Scientist: The target is a response regulator: MAQEREGTILFVDDEREVADAYALRLRSRYGDVRTAYGGEEALVEMDDTVDVVLLDRRMPYSGDNVLRDLRDYGYDCRIIMVTAVDPGFGIVDMPFDDYLCKPIDKEDLFAAIDQQLEAASYDDPLTAFFSLTAKLAVLEAEHTAEQLAESTEYLRMQRRSEKLREELAVSEENFTEMRETFTAINRAG
The starting binder is a nanobody, numbered sequentially along its chain: QVQLQESGGGLEQAGDSLRLSCAASGLGISFKRSGWFRQAPGKEREFVAYIYKSSGKTYYTNSVKGRFTISRDNAKNTVYLQMNSLKPEDTAVYYCARALYNGDSTSESYFHYWGQGTQVTVSS

Computed backbone of the complex, before any changes:
């Protein structure tokens, strides 16, 4: 029997067969996996017990709206966008913790979830750094160097990420290992 | 590394009140729940109460409901247990603990950081 990981996961996708297939995969590793088949159902099913939300963007009540509502309620959960929607530069203002483009293989999905579960032991600067790193990684995978160089939003994030990296490299003993593990995930699908 | 330090234990008479405190120090640890457990002589450690850091929602074991109140001060990184209407069966070493994950389990295996404990003794 595979070792079950602690943590409560909510998977949200309005396509039932997709949600059920991902949930079955997740249950091979995590002991508490729940599903919601739409954005409104996700808000009904959400409570203080949930640690990680895996959230599709394209739904009738959109994942972008769910993301905003969950943050407005102040839930202390991690939110990973898991979606076929390619990221535009508008993601810079979205308050997610990670972004994974479908299709994503099992090992990258598990690694992303495990990293967010372990982030419970991270302070706010570490959390901010990894959120910026996820945004940078997915934008870099989906845009040309010319497009990136023309984006004021991208360049600003890049500078902020570098500043945080320098500070964290001094203040955090395991920072290099954390960063290497985080950046190894293939987010581009 | 997170360090948890309980204080406020002591000797009380049945019916009296006592307030325990648990201060946390240490770098960069984000936790989801704080709790109190207790261990009476010759018995296993048992759950008393927990509180969610973010929402402040609380849960209690049945034997202390209405008598004990758990609370937190996030700015001071401190958790409290107000114990009213003390009974001799409340005599135990009280441990504060913290969980890294949300969930609702009261099993001590879901709490990852522990204090050294403080003795509470309640005489008849």
């Amino acid at each position: 029997m595979a070792q079950e990981r602690e943590g409560t996961i909510l998977f949200v996708d309005d396509e039932r067969e997709v949600a059920d297939a991902y949930a079955l995969r997740l249950r091979s590793r995590y002991g508490d996996v729940r599903t919601a088949y739409g954005g409104e159902e996700a808000l009904v099913e959400m409570d203080d017990t949930v640690d990680v939300v895996l959230l599709d963007r394209r739904m009738p009540y959109s994942g972008d709206n769910v993301l905003r509502d969950l943050r407005d309620y102040g839930y202390d959960c991690r939110i990973i966008m898991v979606t076929a929607v390619d990221p535009g530069f508008g993601i810079v203002d979205m308050p997610f913790d990670d972004y994974l483009c479908k299709p994503i293989d099992k090992e990258d999905l598990f690694a992303a979830i495990d990293q967010q579960l372990e982030a419970a032991s991270y302070d706010d600067p570490l959390t901010a750094f990894f959120s910026l790193t996820a945004k940078l990684a997915v934008l870099e995978a989906e845009h040309t160097a010319e497009q990136l160089a023309e984006s004021t939003e991208y360049l600003r994030m890049q500078r902020r990420s570098e500043k945080l990296r320098e500070e964290l490299a001094v203040s955090e003993e395991n920072f290099t290992e954390m960063r290497e593990t985080f950046t190894a995930i293939n987010r581009a699908g | 590394q997170v360090q948890l330090q309980e204080s406020g234990g002591g000797l009380e008479q049945a019916g009296d009140s006592l307030r325990l405190s648990c201060a946390a120090s240490g770098l960069g640890i984000s936790f989801k729940r704080s709790g109190w457990f207790r261990q009476a002589p010759g018995k296993e450690r048992e759950f008393v109460a927990y509180i969610y850091k973010s929402s402040g929602k609380t849960y209690y074991t049945n034997s202390v409901k209405g008598r004990f109140t758990i609370s937190r001060d996030n700015a001071k990184n401190t958790v409290y247990l107000q114990m009213n209407s003390l009974k001799p069966e409340d005599t135990a070493v009280y441990y504060c603990a913290r969980a890294l994950y949300n969930g609702d389990s009261t099993s001590e295996s879901y709490f990852h950081y522990w204090g050294q404990g403080t003795q509470v003794t309640v005489s008849s």

Colleague: All the structures and binding effects we discuss are computed predictions rather than laboratory measurements.

Scientist: The first candidate makes two binder mutations, Lys53Arg and Tyr110Arg. Is predicted binding up, down or flat?

Colleague: Up, and this becomes the current lead. In CDR3, Tyr110 rests against the target's Glu6. Arginine keeps that contact and adds a salt bridge to the acidic side chain. Position 53, in CDR2, has no consistent target contact here as lysine or arginine. The new charge pair is a plausible cause, but the two mutations' effects can't be separated.

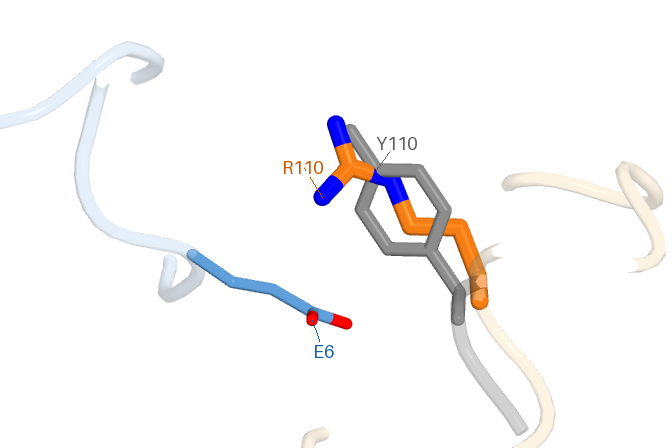
Tyr110Arg beside the target's Glu6, with the old side chain gray, the new one orange and the target residue blue. In every panel, a dashed line is a polar contact in that particular model; only those that persist from model to model count as bonds in the text.

Scientist: With both arginines carried forward, how does Ser54Arg affect affinity?

Colleague: Predicted affinity decreases sharply. Ser54, in CDR2, hydrogen-bonds to the backbone of the target's Gly74 and sits against its Asp76. With arginine, the binder can't be placed reliably on the target. A nearby acid might seem to invite a positive charge, but this spot probably suits a small hydrogen-bonding side chain.

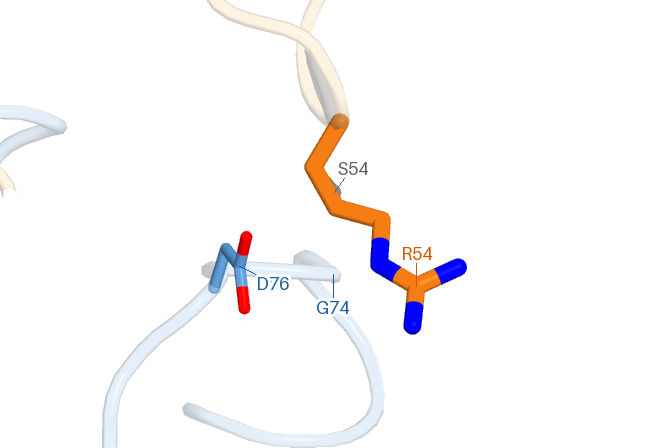
Ser54Arg laid onto the earlier design's pose, with the target's Gly74 and Asp76.

Scientist: True or false: compared with the current lead, Gly103Ser changes binding very little.

Colleague: False; modelled binding deteriorates. Gly103, in CDR3, makes a backbone-to-backbone hydrogen bond with the target's Thr49, whereas serine only grazes that residue. The binder's Tyr101 gains a contact with the target's Asp51, without making up the difference. Glycine can adopt backbone angles that other residues disfavor, which may be what permits the bond.

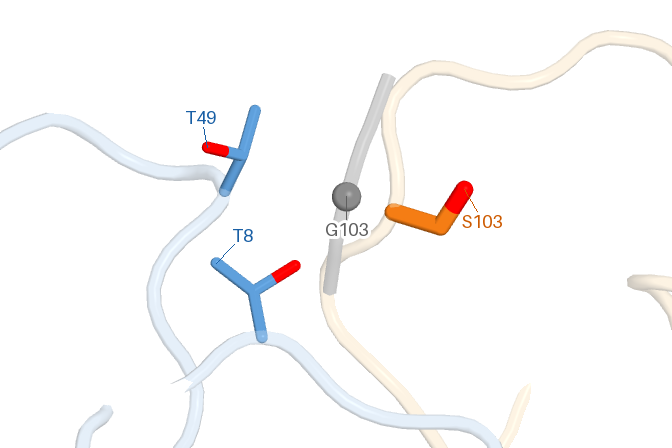
Gly103Ser with the target's Thr8 and Thr49.

Scientist: Does Tyr52Met weaken binding?

Colleague: Yes, it is predicted to. At this CDR2 position, both side chains lie against the target's Asp48. The binder even gains a salt bridge from Lys57 to that aspartate, and its Asn102 adds packing and a hydrogen bond with the target's Asp51. The contacts don't explain the decline, though a rigid ring may fit better than a flexible chain.

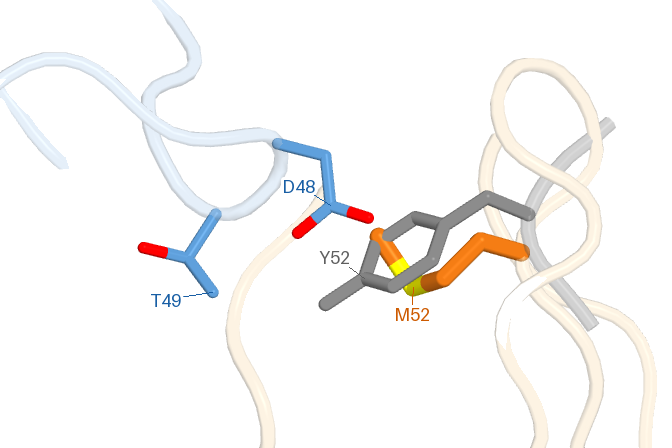
Tyr52Met with the target's Asp48 and Thr49.

Scientist: Is the Tyr52Trp candidate a weaker or stronger partner for the target?

Colleague: Much weaker, the prediction suggests. Tyrosine's contact with the target's Asp48 gives way to a complex with no dependable arrangement. Tryptophan is aromatic too, but it is larger and lacks the hydroxyl, so a ring alone seems insufficient.

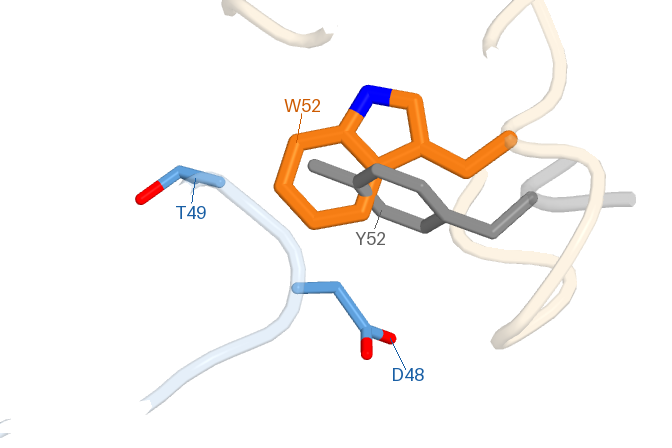
Tyr52Trp with the target's Asp48 and Thr49.

Scientist: Up, down or flat: binding after Tyr52Arg together with His112Met?

Colleague: Far down in the prediction. In the current lead, Tyr52 meets the target's Asp48, and His112 in CDR3 hydrogen-bonds to the target's Glu6. Neither replacement can be located with confidence. Methionine's side chain can't donate that bond, and arginine may be a poor stand-in for the ring, so either could be responsible.

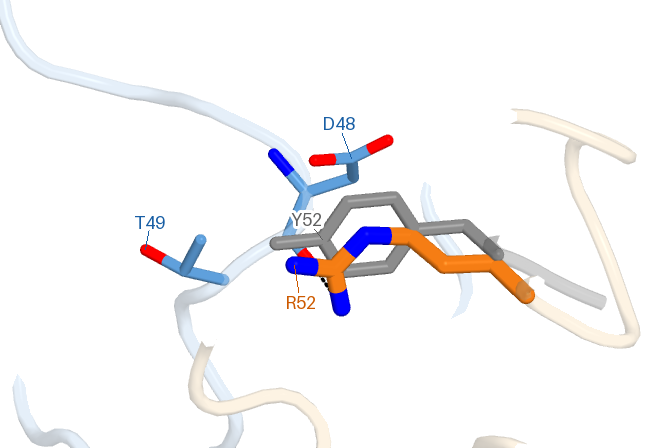
Tyr52Arg with the target's Asp48 and Thr49.

Scientist: What is the effect on affinity of combining Ser30Thr with Tyr52Trp?

Colleague: Computed affinity decreases greatly, and the binding geometry becomes uncertain. Ser30, in CDR1, only brushes the target's Ala120, Ser121 and Tyr122. Tryptophan beside the target's Asp48 already fares badly on its own, so it is the likely cause, and threonine's extra methyl group offers no rescue.

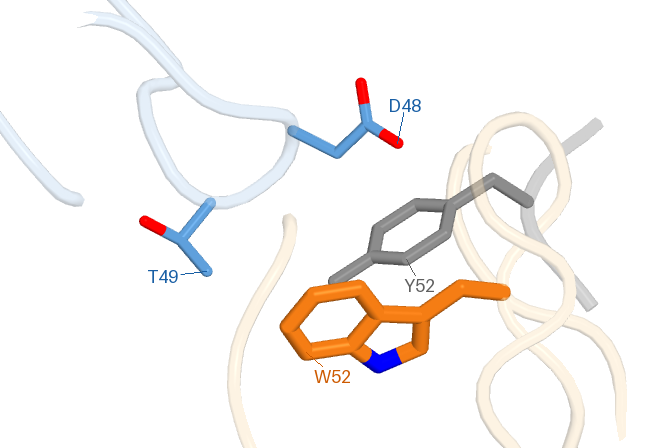
Tyr52Trp shown near the target's Asp48 and Thr49.

Scientist: True or false: Gly28Phe makes little difference to binding.

Colleague: False; predicted binding improves, and this candidate becomes the current lead. Gly28, in CDR1, merely skims the target's Ser121 and Asp123. Phenylalanine settles against the target's Asp123, Ser171 and Glu172, and its backbone hydrogen-bonds to that of Asp123. Elsewhere, the binder's Asn102 gains a hydrogen bond to the target's Asp51. The ring probably covers surface that glycine can't reach, and the loop may be steadier with one less glycine.

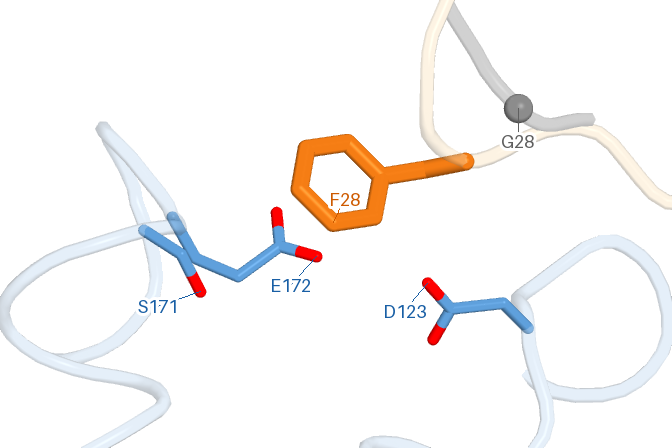
Gly28Phe with the target's Asp123, Ser171 and Glu172.

Scientist: With Phe28 kept alongside the two arginines, does Asn102Ile weaken binding?

Colleague: Yes, severely, according to the prediction. Asn102, in CDR3, nestles against the target's Asp48, Thr49 and Asp51. It hydrogen-bonds to the target's backbone at Val50 and Asp76, and to Asp51 through both its side chain and its backbone. Isoleucine yields no trustworthy placement. It is similar in size but branched and nonpolar, so it presumably can't sustain the network built around asparagine's amide.

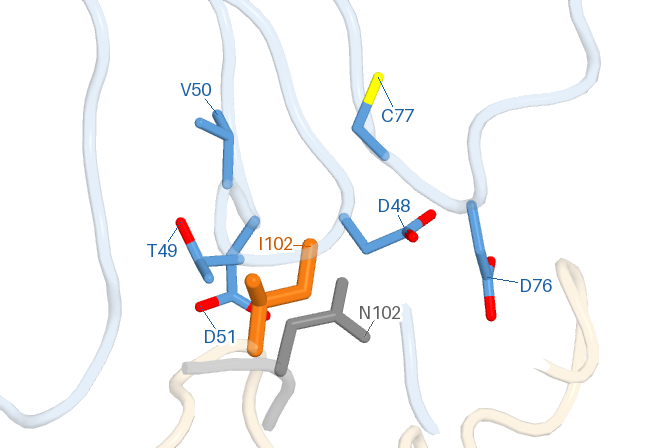
Asn102Ile laid onto the earlier design's pose, with the target's Asp48, Thr49, Val50, Asp51, Asp76 and Cys77.

Scientist: Does Ile29Phe with Tyr101Phe make a weaker or stronger partner?

Colleague: A far weaker one, as modelled. In CDR1, Phe29 presses against the target's Ser121, which isoleucine hardly reaches. In CDR3, Phe101 keeps tyrosine's contacts with the target's Glu6 and Leu117 and adds Asp51, but loses the hydrogen bond to the target's Arg5. The binder's Asn102 also loses its side-chain bond to Asp51. Extra packing may be a poor trade for those bonds, though neither mutation is isolated.

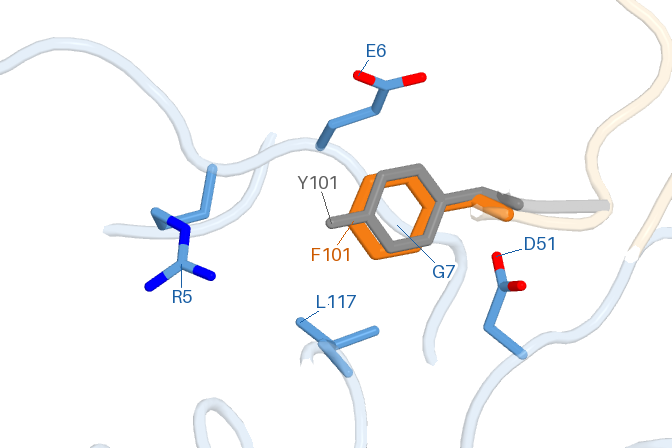
Tyr101Phe with the target's Arg5, Glu6, Gly7, Asp51 and Leu117.

Scientist: After Tyr52Gly, is binding up, down or flat?

Colleague: Predicted binding is down by a lot. Without a side chain, position 52 loses its hold on the target's Asp48. The binder's Ser55 now leans on that aspartate, but its Ser54 loses the hydrogen bond to the target's Gly74. This suggests that tyrosine also helps position its CDR2 neighbors.

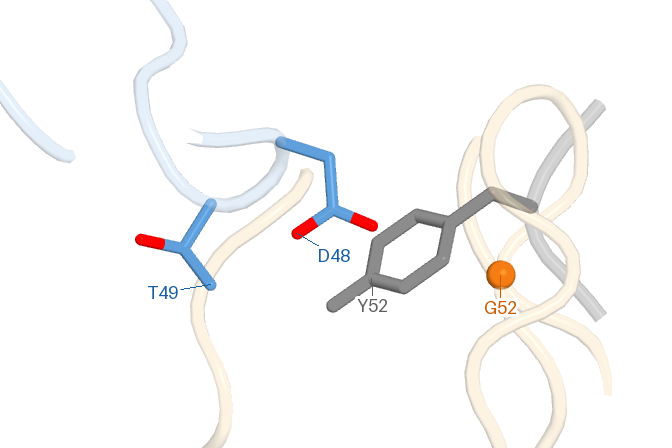
Tyr52Gly with the target's Asp48 and Thr49.

Scientist: How does affinity respond to Ile29Arg plus Ser55Asp?

Colleague: Expected affinity decreases steeply, and no clear binding arrangement emerges. In the current lead, Ile29 makes only glancing contact with the target's Ser121, while Ser55 in CDR2 hydrogen-bonds to the target's Asp48. Aspartate would replace a hydrogen-bond donor with a negative charge next to another one. Repulsion is a reasonable guess, although the arginine may contribute.

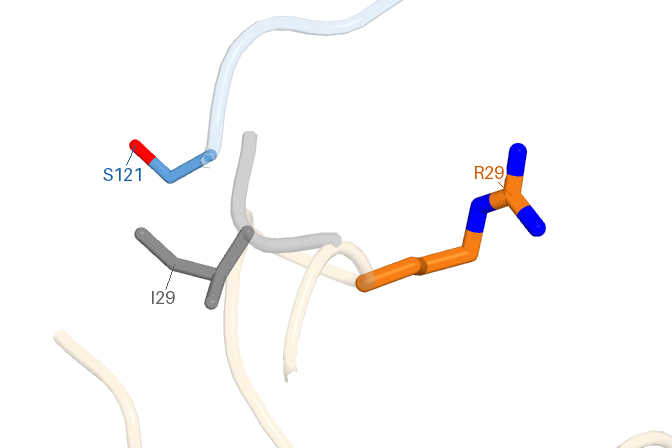
Ile29Arg with the target's Ser121.

Scientist: True or false: Phe28Ser with Lys32Phe leaves binding much as it is.

Colleague: False; computed binding deteriorates badly, leaving the new contacts unresolved. Serine lacks the ring that covers the target's Asp123, Ser171 and Glu172. Lys32, also in CDR1, lies against the target's Asp76 and Ala120, forming a salt bridge with the first and a hydrogen bond to the backbone of the second. Phenylalanine's side chain can form neither bond, so both mutations plausibly cost something.

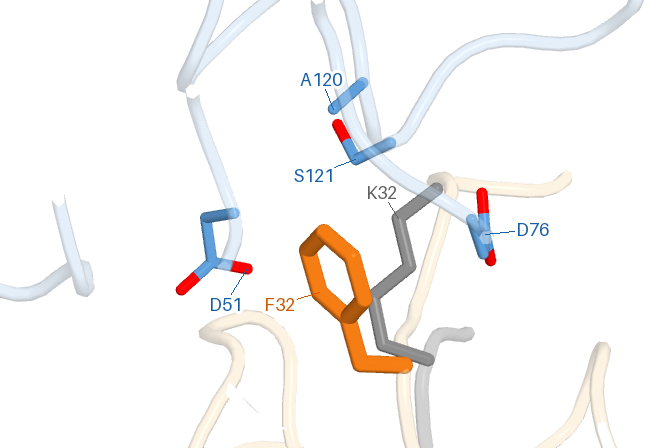
Lys32Phe laid onto the earlier design's pose, with the target's Asp51, Asp76, Ala120 and Ser121.

Scientist: Do Ile29Val and Asp104Pro together weaken binding?

Colleague: Yes, the predicted loss is large. Valine gives up isoleucine's faint contact with the target's Ser121, which the binder's Ser30 now rests against. In CDR3, proline touches the target's Thr49 as aspartate does. However, the binder loses two hydrogen bonds, from Gly103 to the target's Thr49 backbone and from Asn102 to its Asp51. Proline's constrained backbone may distort the loop, but I can't exclude a role for valine.

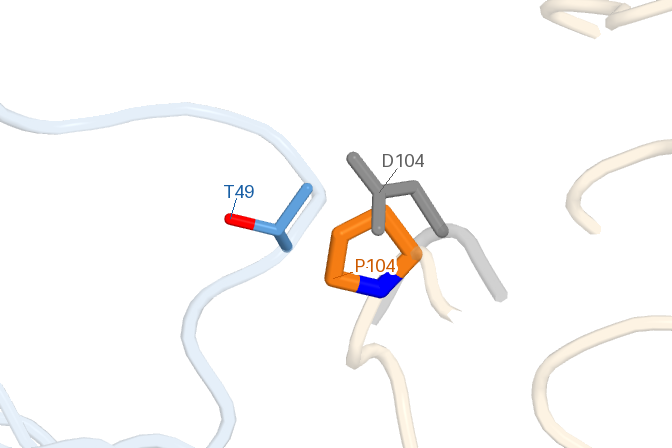
Asp104Pro with the target's Thr49.

Scientist: Is the candidate with Phe28Gly and Tyr101Leu a weaker or stronger partner?

Colleague: Much weaker, it appears from the prediction. Glycine surrenders the ring's packing and the backbone bond to the target's Asp123, undoing an earlier gain. Leu101 contacts the target's Glu6, Asp51 and Leu117 but lacks tyrosine's bond to its Arg5. The binder's Asn102 also loses packing with the target's Asp48 and a hydrogen bond to its Asp51. The reversal probably explains some of the drop, while leucine's share is unclear.

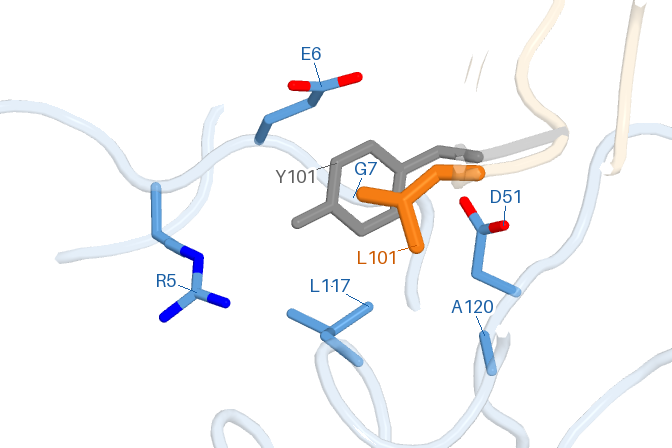
Tyr101Leu with the target's Arg5, Glu6, Gly7, Asp51, Leu117 and Ala120.

Scientist: Which design comes out best overall?

Colleague: The one carrying Gly28Phe, Lys53Arg and Tyr110Arg. It is predicted to bind far better than the starting nanobody, with moderate confidence in the modelled interface. Its sequence is: QVQLQESGGGLEQAGDSLRLSCAASGLFISFKRSGWFRQAPGKEREFVAYIYRSSGKTYYTNSVKGRFTISRDNAKNTVYLQMNSLKPEDTAVYYCARALYNGDSTSESRFHYWGQGTQVTVSS

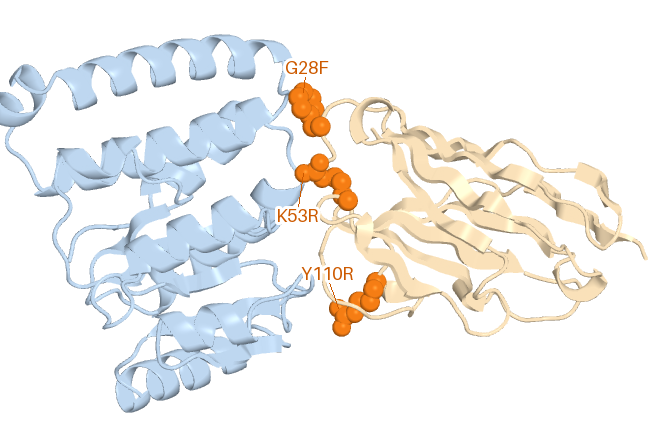
The whole final complex, with the target pale blue, the binder pale orange and the side chains that differ from the start as orange spheres.

Scientist: So what does this target want from a binder?

Colleague: The site consists largely of acidic loops, and the predictions favor well-placed positive charges and hydrogen-bond donors. In the final model, the binder's Lys32 and Arg53 form salt bridges with the target's Asp76, its Lys57 with the target's Asp48, and its Arg110 with the target's Glu6.

In CDR3, they favor asparagine at 102 for its hydrogen bonds, glycine at 103 for the backbone pairing and, less certainly, tyrosine at 101. In CDR2, tyrosine at 52 beats every replacement tried, and small, polar serine suits 54. In CDR1, phenylalanine at 28 extends the contact surface.

They disfavor adding arginine merely because an acid is nearby, or swapping a hydrogen-bonding side chain for a nonpolar one. Aspartate at 55 and proline at 104 also look risky, though that evidence comes only from paired mutations.